Client: The target is histidinol-phosphate aminotransferase 2 from Pseudomonadota, possibly a single domain of it: MQDTEYLEEGRRLNESGMLQLQEGFRELGLGWIPSKGNFICVDLGQVAAPVFQGLLREGVIVRPVANYGMPNHLRITIGLPAENSRFLEALAKVLARG

The starting antibody Fv, numbered sequentially along each chain, is: VH: QVQLVQSGAEVKKPGSSVKVSCKASGGTLYNHVVSWVRQAPGQGLEWMGWIIAIARTTNYAQKFQGRVIITADESSNTAYMELNSLKSEDTAVYYCAKSPPIEEILADPDAYVKGMIWGQGTMVTVSS VL: DIVLTQTPLSLPVSLGDQASISCRSSQSLVDDDGNTYLHWYLQKPGQSPKLLIYKVSNRASGVPDRFSGSGSGTDFTLKISRVEAEDLGVYFCSQTGEGFRLTFGAGTKLELK

Structure prediction before any mutation:
């Protein structure tokens, strides 16, 4: 595989994964910080620490950003479609419990 | 080029309030960290707080908690710092400073200081 | 809270001298990512601060190579190998290791003898 072909495929996967996550957040009634990178910060509208722990129990690892003064946000790395779906399903489950 | 233009100098009496504006041109404030830093005459720089408007969060230095209110208006692309219950020791030049976009800083923390721009400063004099 | 202590507070020099300014932190500035977010600013009269050095030793864009930074942990130094007239002003060390907070030292005034 040529380096340019690999980079272009990575960009396409990232763009589609970003849209997948944004649609999932919209369906859950959540906001987010616009991004063009390989991650997106979701606004949970509540303190993220309990949600982070709930996701961890579901086998989903995300990144808190409370140390930046954003205690209601989580940093989500854009993954493959199945990984993004698994995250969104886990998120919906965790939010339903609280 | 992104520029920050602050409101003009003010003379205030003790016990009153001041609201300093910081308008950005050539770029938005909404998804950036906007900080306020003051400097009393002959003194050092003192961080007062910041706002991240898109995240709906503010953070204030403990010294100013309860007296300072930092806000932003997306439609006018302007941040504000209001300082209440003014005392003579609040006489200072007040600066706003704007970071690069939040997502850029989260990806590359070096960008925070490397890409920070400062307003020209606003002199606030508190005297009776 | 992290306190940054600068010495000296006033540094009289002649043009062409070497100058050295110290900054000491009340605690280690090494962040969880292994980086040290200690910076230096120069403020000239009537102007806003300008970034000079970031992350201990990296010169900001357009900063001459006569400026160098060093240090680790809690002890940091800014050196100017040959002071020029344009270097006069107040130097601040600063740290950003506490999220987006901007902590500053008290400043060191570099002035002519």
């Amino acid at each position: 595989m040529q380096d340019t072909e690999y980079l272009e495929e990575g960009r396409r996967l990232n763009e589609s994964g970003m849209l997948q996550l944004q649609e999932g957040f919209r369906e859950l009634g959540l906001g987010w910080i616009p991004s063009k990178g390989n991650f997106i910060c979701v606004d949970l509208g509540q303190v993220a620490a309990p949600v982070f722990q709930g996701l961890l129990r579901e086998g989903v690892i995300v990144r808190p950003v409370a140390n930046y003064g954003m205690p209601n946000h989580l940093r989500i790395t854009i993954g493959l479609p199945a990984e993004n779906s698994r995250f969104l399903e886990a998120l919906a489950k965790v939010l339903a419990r609280g | 080029q992104v520029q920050l233009v602050q409101s003009g100098a003010e003379v205030k009496k003790p016990g009153s309030s001041v609201k300093v504006s910081c308008k950005a041109s050539g770029g938005t404030l909404y998804n950036h960290v906007v900080s306020w830093v003051r400097q009393a005459p002959g003194q050092g720089l003192e961080w007062m707080g910041w706002i991240i408007a898109i995240a709906r969060t503010t953070n204030y230095a403990q010294k100013f908690q309860g007296r300072v209110i930092i806000t932003a208006d997306e439609s006018s692309n302007t941040a504000y710092m209001e300082l209440n219950s003014l005392k003579s020791e609040d006489t200072a030049v007040y600066y706003c400073a704007k970071s690069p976009p939040i997502e850029e800083i989260l990806a590359d923390p070096d960008a925070y200081v490397k890409g920070m721009i400062w307003g020209q400063g606003t002199m606030v004099t508190v005297s009776s | 809270d992290i306190v940054l202590t600068q010495t000296p507070l006033s540094l009289p020099v002649s043009l062409g001298d070497q100058a050295s300014i110290s900054c000491r932190s009340s605690q280690s500035l090494v962040d969880d990512d292994g980086n040290t977010y200690l910076h230096w600013y120069l403020q000239k009269p009537g102007q806003s601060p300008k970034l000079l050095i970031y992350k201990v030793s990296n010169r900001a864009s357009g900063v001459p190579d006569r400026f160098s930074g060093s240090g680790s942990g809690t002890d940091f130094t800014l050196k100017i190998s040959r002071v020029e007239a344009e270097d006069l002003g107040v130097y601040f060390c600063s740290q950003t290791g506490e999220g987006f907070r901007l902590t500053f030292g008290a400043g060191t005034k570099l002035e002519l003898k």

Consultant: The structures are computed rather than measured, and so is every verdict on whether a mutation helps, harms or preserves binding.

Client: The first mutant is heavy I102V, in CDR-H3, where the isoleucine rests on the target's M70. How does it fare?

Consultant: It comes out level in silico, so the starting design remains the current lead. Valine leans on target I33 instead, while heavy E103 and A107 lose their packing on target S35 and F39. The new hydrophobic contact may offset those losses.

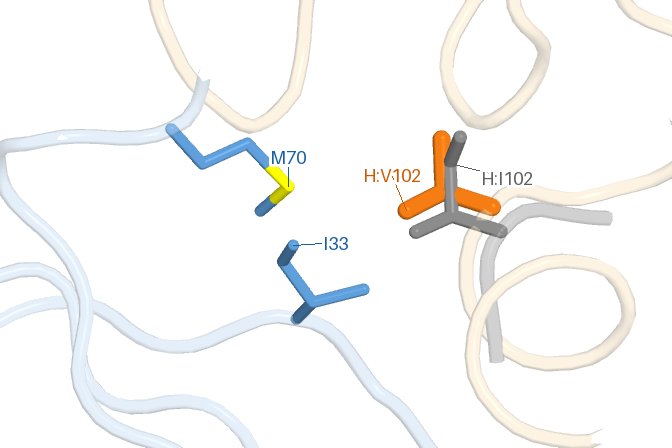
Heavy I102V beside target I33 and M70, with the old side chain gray, the new one orange and target residues blue, as in all the close-ups. Throughout, dashed lines are the polar contacts of just the one model drawn; the text goes by what most predictions agree on, which may be fewer bonds.

Client: What about light F100W? That CDR-L3 phenylalanine lies against target Y68.

Consultant: The change is computed to be neutral and is not kept. Tryptophan still packs on Y68 and adds a hydrogen bond to its backbone, and heavy I102 gains contact with target I33. Why these additions bring no benefit is unclear.

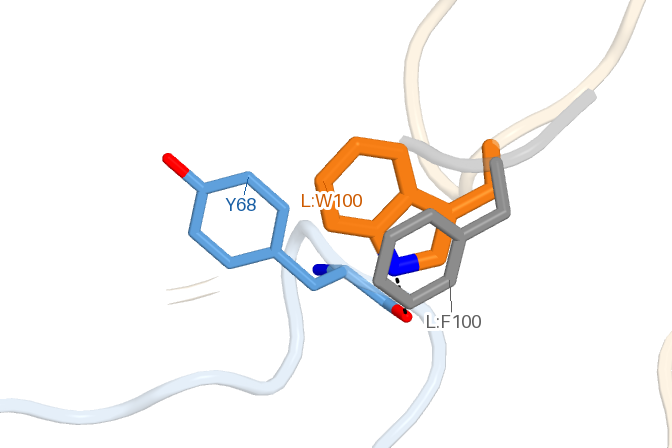
Light F100W with target Y68.

Client: Next come heavy I52F, T57I and L106G together. In CDR-H2, I52 contacts target M70 and T57 grazes G69. In CDR-H3, L106 packs on target F39 and Y68, and its backbone hydrogen-bonds to R75.

Consultant: This mutant underperforms badly in silico, with no reliable binding mode. Glycine removes a side chain nestled against aromatic rings, which could be costly, but any of the three mutations may be responsible.

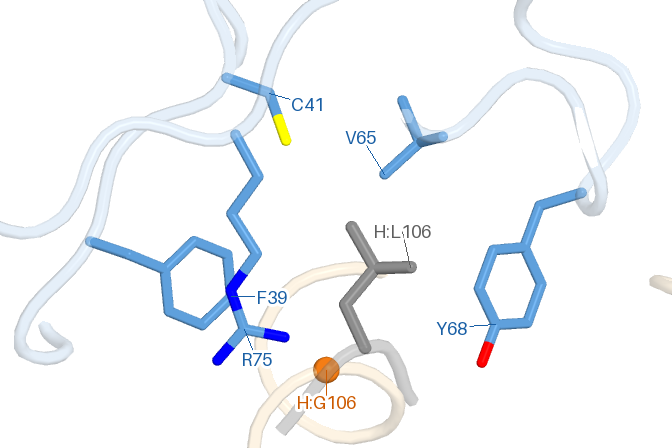
Heavy L106G, overlaid on the earlier design's pose, with target F39, V65, Y68 and R75.

Client: And heavy I54W? The isoleucine, in CDR-H2, sits against target I33 and P34.

Consultant: That is computed to be highly unfavorable, and the antibody finds no convincing placement. The large, rigid indole probably cannot fit where a compact aliphatic side chain did.

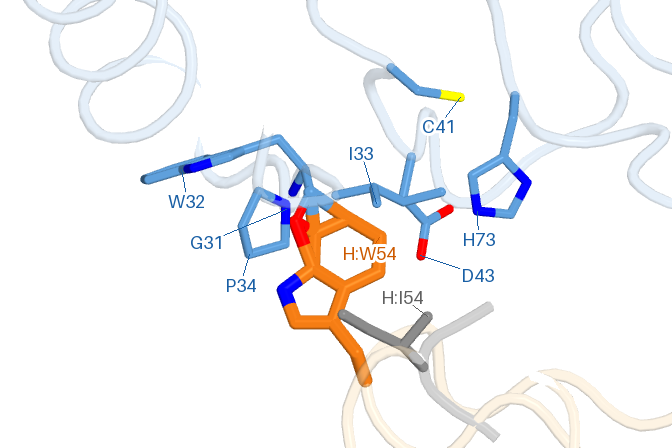
Heavy I54W with surrounding target residues, including I33, P34 and D43.

Client: Suppose we combine heavy E103R with light G99R and F100D. E103 touches target S35, G99 brushes N67 and Y68, and F100 packs on Y68.

Consultant: The combination underperforms by a wide margin in silico, leaving no dependable pose. It reverses a charge, replaces glycine with a long cation and puts a carboxylate where a ring met tyrosine. Each is a plausible cause, and they cannot be separated here.

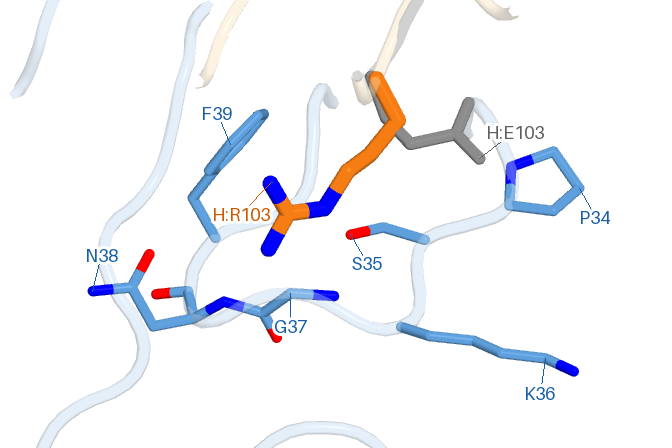
Heavy E103R, superimposed on the earlier design's pose, near target P34, S35, K36 and F39.

Client: What does heavy T57I do alone, given the threonine's faint contact with target G69?

Consultant: It is computed to be strongly unfavorable, again without a credible pose. Isoleucine keeps the branching but trades a hydroxyl for more hydrocarbon, so the site may need something small and polar. This mutation could have been enough to sink the earlier mutant containing it.

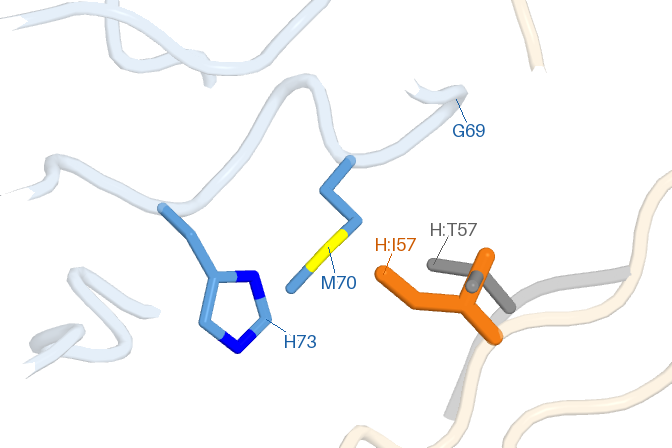
Heavy T57I near target G69, M70 and H73.

Client: Now heavy P109R. This CDR-H3 proline has no consistent contact with the target.

Consultant: The mutant outperforms the starting design in silico and becomes the current lead. Arginine only skims target Y68, while heavy I102 picks up I33. So faint a touch hardly explains the gain, and releasing proline's backbone constraint may let the loop settle better.

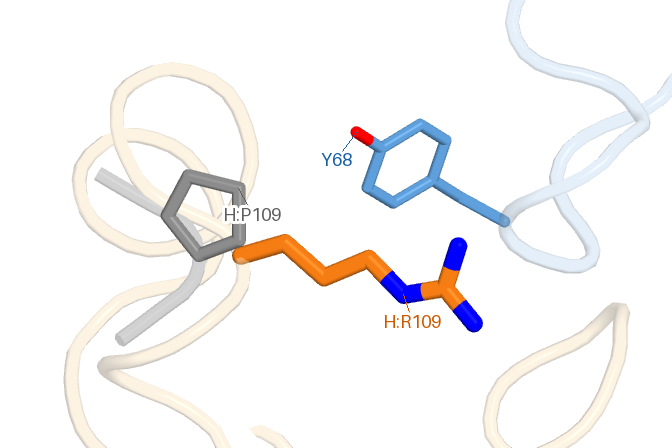
Heavy P109R with target Y68.

Client: In that lead, heavy R56 in CDR-H2 forms a salt bridge with target D43. What happens with R56E?

Consultant: The charge reversal is computed to be very unfavorable. Glutamate makes no lasting contact with the target. The salt bridge is gone and an acid now sits near another acid, which suggests that D43 wants a positive partner.

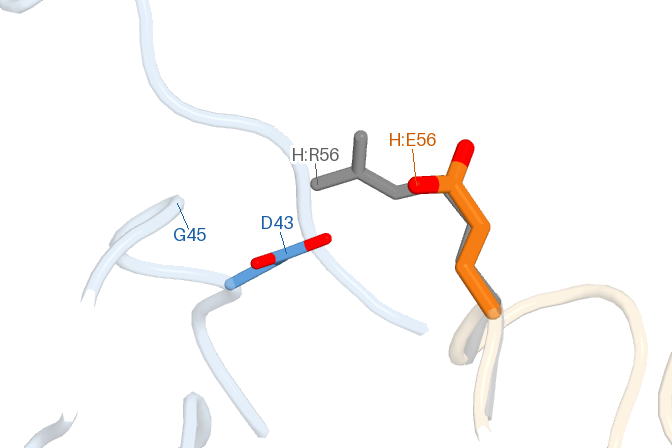
Heavy R56E with target D43 and G45.

Client: Its neighbor, heavy A55, lightly touches target I33, D43, M70 and H73. How about A55N?

Consultant: In silico it underperforms severely, and no trustworthy complex emerges. Alanine appears to occupy a confined spot among those residues, with little room for a larger side chain.

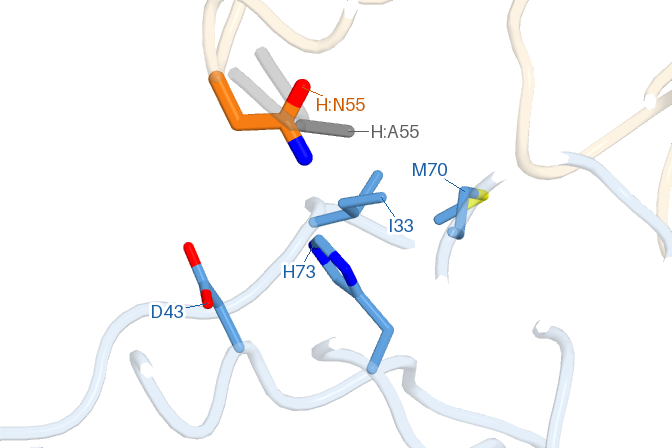
Heavy A55N amid target I33, D43, M70 and H73.

Client: Then heavy A107V, where the CDR-H3 alanine packs against target F39?

Consultant: Valine is computed to be unfavorable, so the current lead stands. It still packs on F39, and the contacts do not explain the decline. Perhaps its branched side chain strains the loop or holds it slightly off the ring.

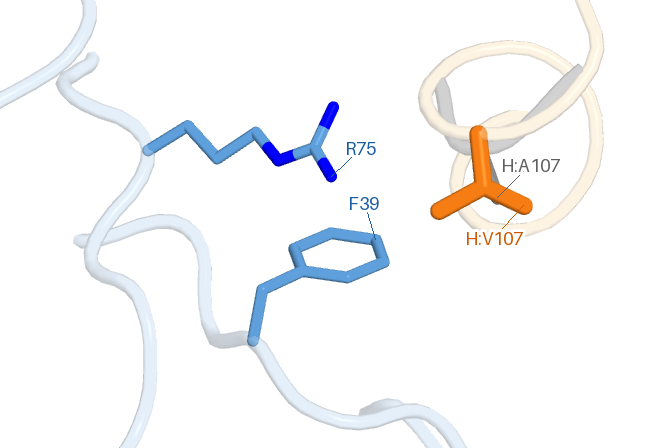
Heavy A107V with target F39 and R75.

Client: Heavy I102 touches both I33 and M70 of the target in the current lead. What does I102L give?

Consultant: It ties in silico and is not adopted. Leucine keeps both contacts. Heavy E103 gains hydrogen bonds to target S35 and the K36 backbone, and heavy R109 packs on Y68, but light G99 loses its backbone hydrogen bond to N67. These shifts may cancel, and the exact aliphatic shape at heavy 102 seems unimportant.

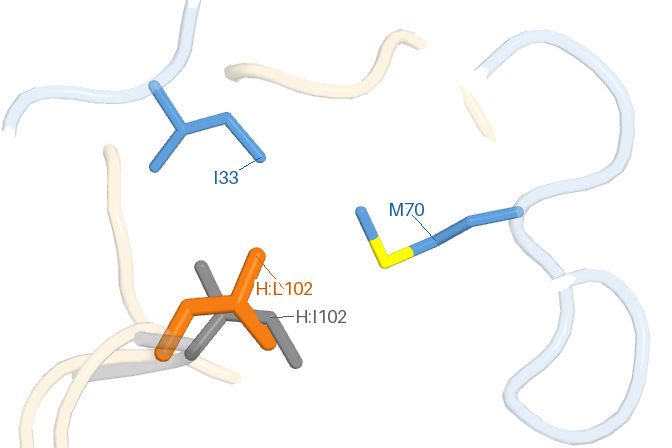
Heavy I102L with target I33 and M70.

Client: Consider heavy W50F and T57I with light G99D. In the current lead, W50 in CDR-H2 lies on target G69, T57 hydrogen-bonds to the G69 backbone, and light G99 pairs backbone to backbone with N67.

Consultant: The mutant underperforms in silico and binds in a different modelled pose. Heavy F50 and light D99 have no stable contacts, and heavy I57 lands on target I61. Disturbing the grip on the target's N67 to G69 loop likely lets the antibody shift. Since T57I is harmful alone, the effects of the other two remain uncertain.

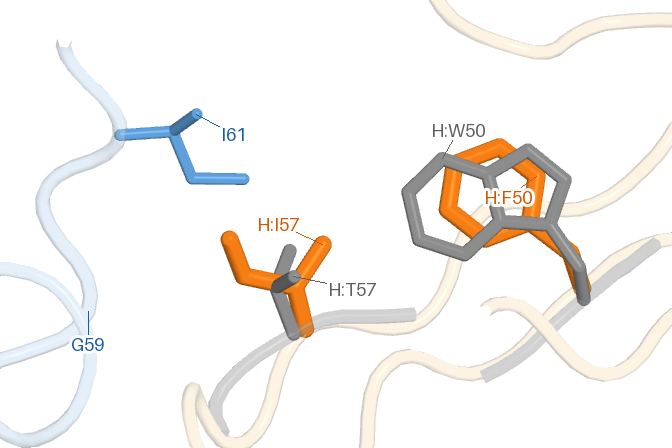
Heavy T57I and W50F near target G59 and I61, with the old binder overlaid on the new pose.

Client: What of heavy A55V, R56D and L106F? A55 grazes target I33, D43, M70 and H73, and R56 pairs with D43. L106 contacts F39, V65 and Y68, with its backbone bonded to R75.

Consultant: Together they are computed to be deeply unfavorable, and no pose can be trusted. More bulk at 55 and an acid at 56 echo earlier losses, so this says little about phenylalanine at 106 by itself.

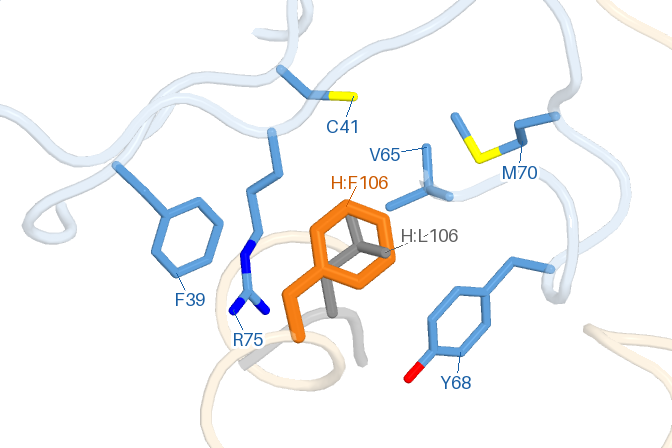
Heavy L106F with target F39, V65, Y68, M70 and R75.

Client: Back at heavy 102, between target I33 and M70, how does I102A do?

Consultant: It falls far behind the current lead in silico. Alanine keeps no regular contact with the target. Valine and leucine are both tolerated, so the apparent requirement is enough hydrocarbon to reach this hydrophobic patch, and a methyl group is too short.

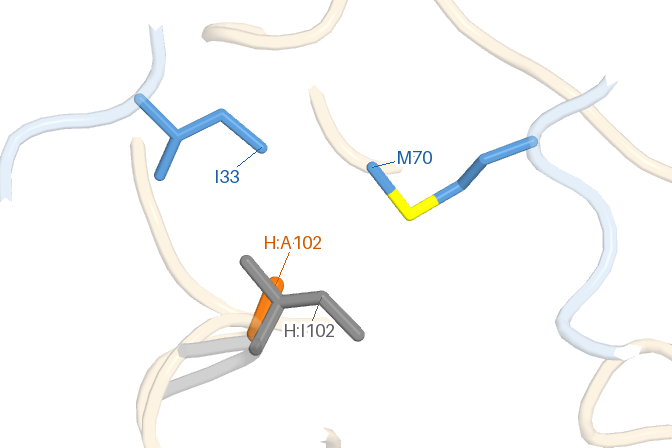
Heavy I102A with target I33 and M70.

Client: Another mutant joins heavy A53S and T57S with light G99T. A53, in CDR-H2, has no persistent target contact. T57 hydrogen-bonds to the backbone of target G69, and light G99 to that of N67.

Consultant: This set is computed to be favorable, and all three mutations enter the current lead. Heavy S57 keeps the bond to G69, consistent with a need for the hydroxyl that isoleucine lacks. Light T99 keeps its backbone bond and adds packing on N67 and G69. Heavy S53 still makes no steady contact, and heavy I52 loses its contact with M70. The added packing may help, but no single mutation can take the credit.

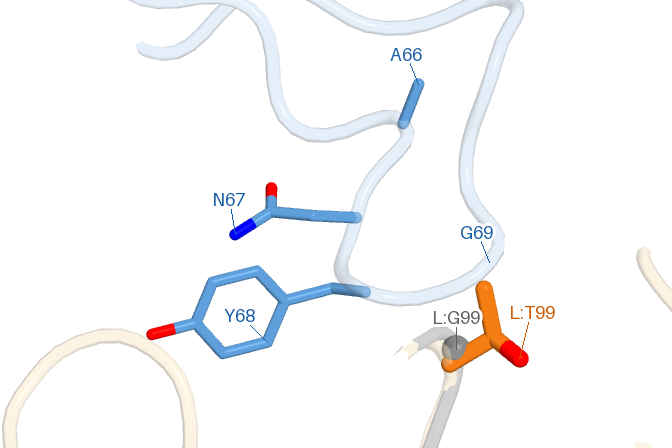
Light G99T with target A66, N67, Y68 and G69.

Client: On that background, what about heavy E103S? The glutamate rests against target S35.

Consultant: The computed result is essentially unchanged, so glutamate stays. Serine packs on S35 too, suggesting that neither the negative charge nor the longer side chain is needed.

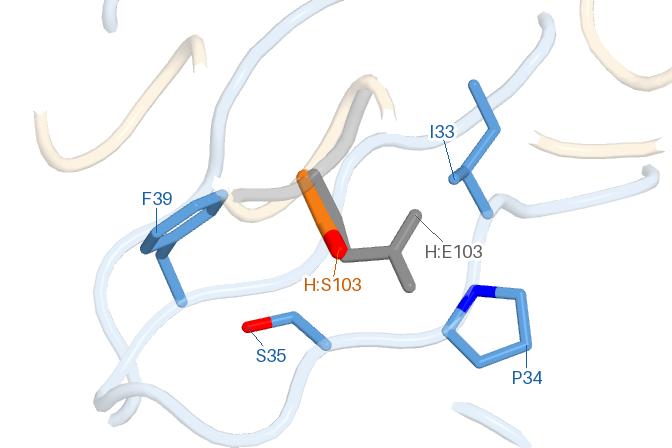
Heavy E103S with target I33, P34, S35 and F39.

Client: And light F100L, replacing the phenylalanine that packs on target Y68?

Consultant: It outperforms the current lead in silico and takes its place. Leucine still packs on Y68, and heavy R109 now does too. A smaller hydrophobic residue may leave room for both around the tyrosine, which would also fit tryptophan's failure to help.

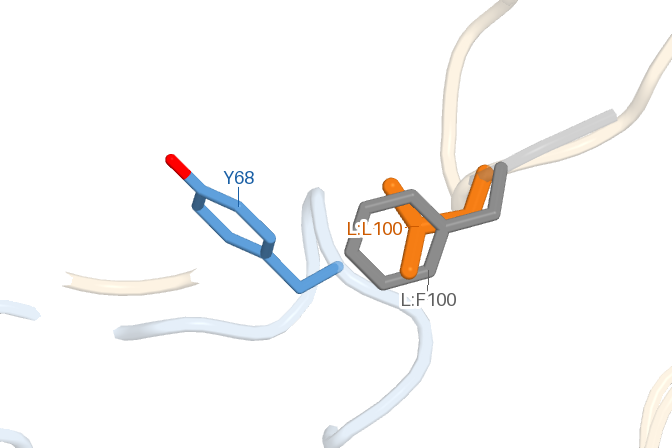
Light F100L with target Y68.

Client: Which design is best overall?

Consultant: That last one, carrying heavy A53S, T57S and P109R with light G99T and F100L. It far outperforms the starting design in silico, and its interface is predicted with confidence. Its sequence is: VH: QVQLVQSGAEVKKPGSSVKVSCKASGGTLYNHVVSWVRQAPGQGLEWMGWIISIARSTNYAQKFQGRVIITADESSNTAYMELNSLKSEDTAVYYCAKSPPIEEILADRDAYVKGMIWGQGTMVTVSS VL: DIVLTQTPLSLPVSLGDQASISCRSSQSLVDDDGNTYLHWYLQKPGQSPKLLIYKVSNRASGVPDRFSGSGSGTDFTLKISRVEAEDLGVYFCSQTGETLRLTFGAGTKLELK

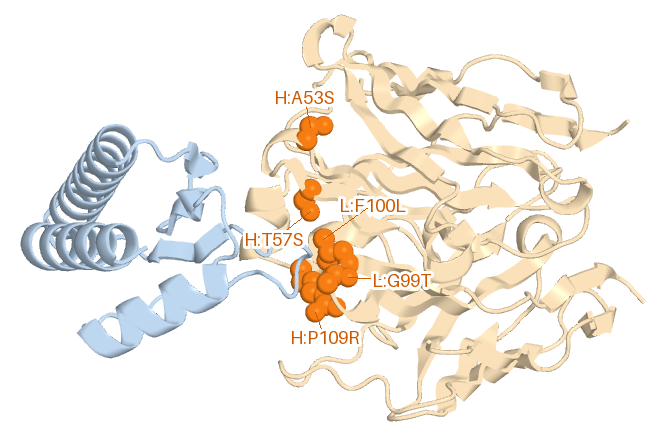
The whole final complex, with the target pale blue, the binder pale orange and side chains that differ from the start shown as orange spheres.

Client: So what does this target want from a binder?

Consultant: The predictions favor a close fit around the target's loop from V65 to M70. Its Y68 is surrounded by heavy I105, L106 and R109 and light L100, with leucine preferred to an aromatic ring at light 100. Heavy W50 covers target G69, a small hydroxyl-bearing residue at heavy 57 bonds to the G69 backbone, and light T99 pairs with the backbone of N67.

On the neighboring surface, they favor moderate aliphatic side chains: isoleucine at heavy 54 against target I33, and isoleucine, leucine or valine at heavy 102 for the I33 and M70 patch. Heavy L106 spans target F39, V65 and Y68 and bonds to R75 through its backbone, though it is never varied alone. Alanine suits heavy 55 and 107, and arginine at heavy 56 complements target D43. Heavy 103 accepts either glutamate or serine.

The changes predicted to weaken binding, and so to be avoided, are extra bulk at heavy 54, 55 or 107, an acid at heavy 56, isoleucine at heavy 57, and a side chain at heavy 102 too short to reach the target.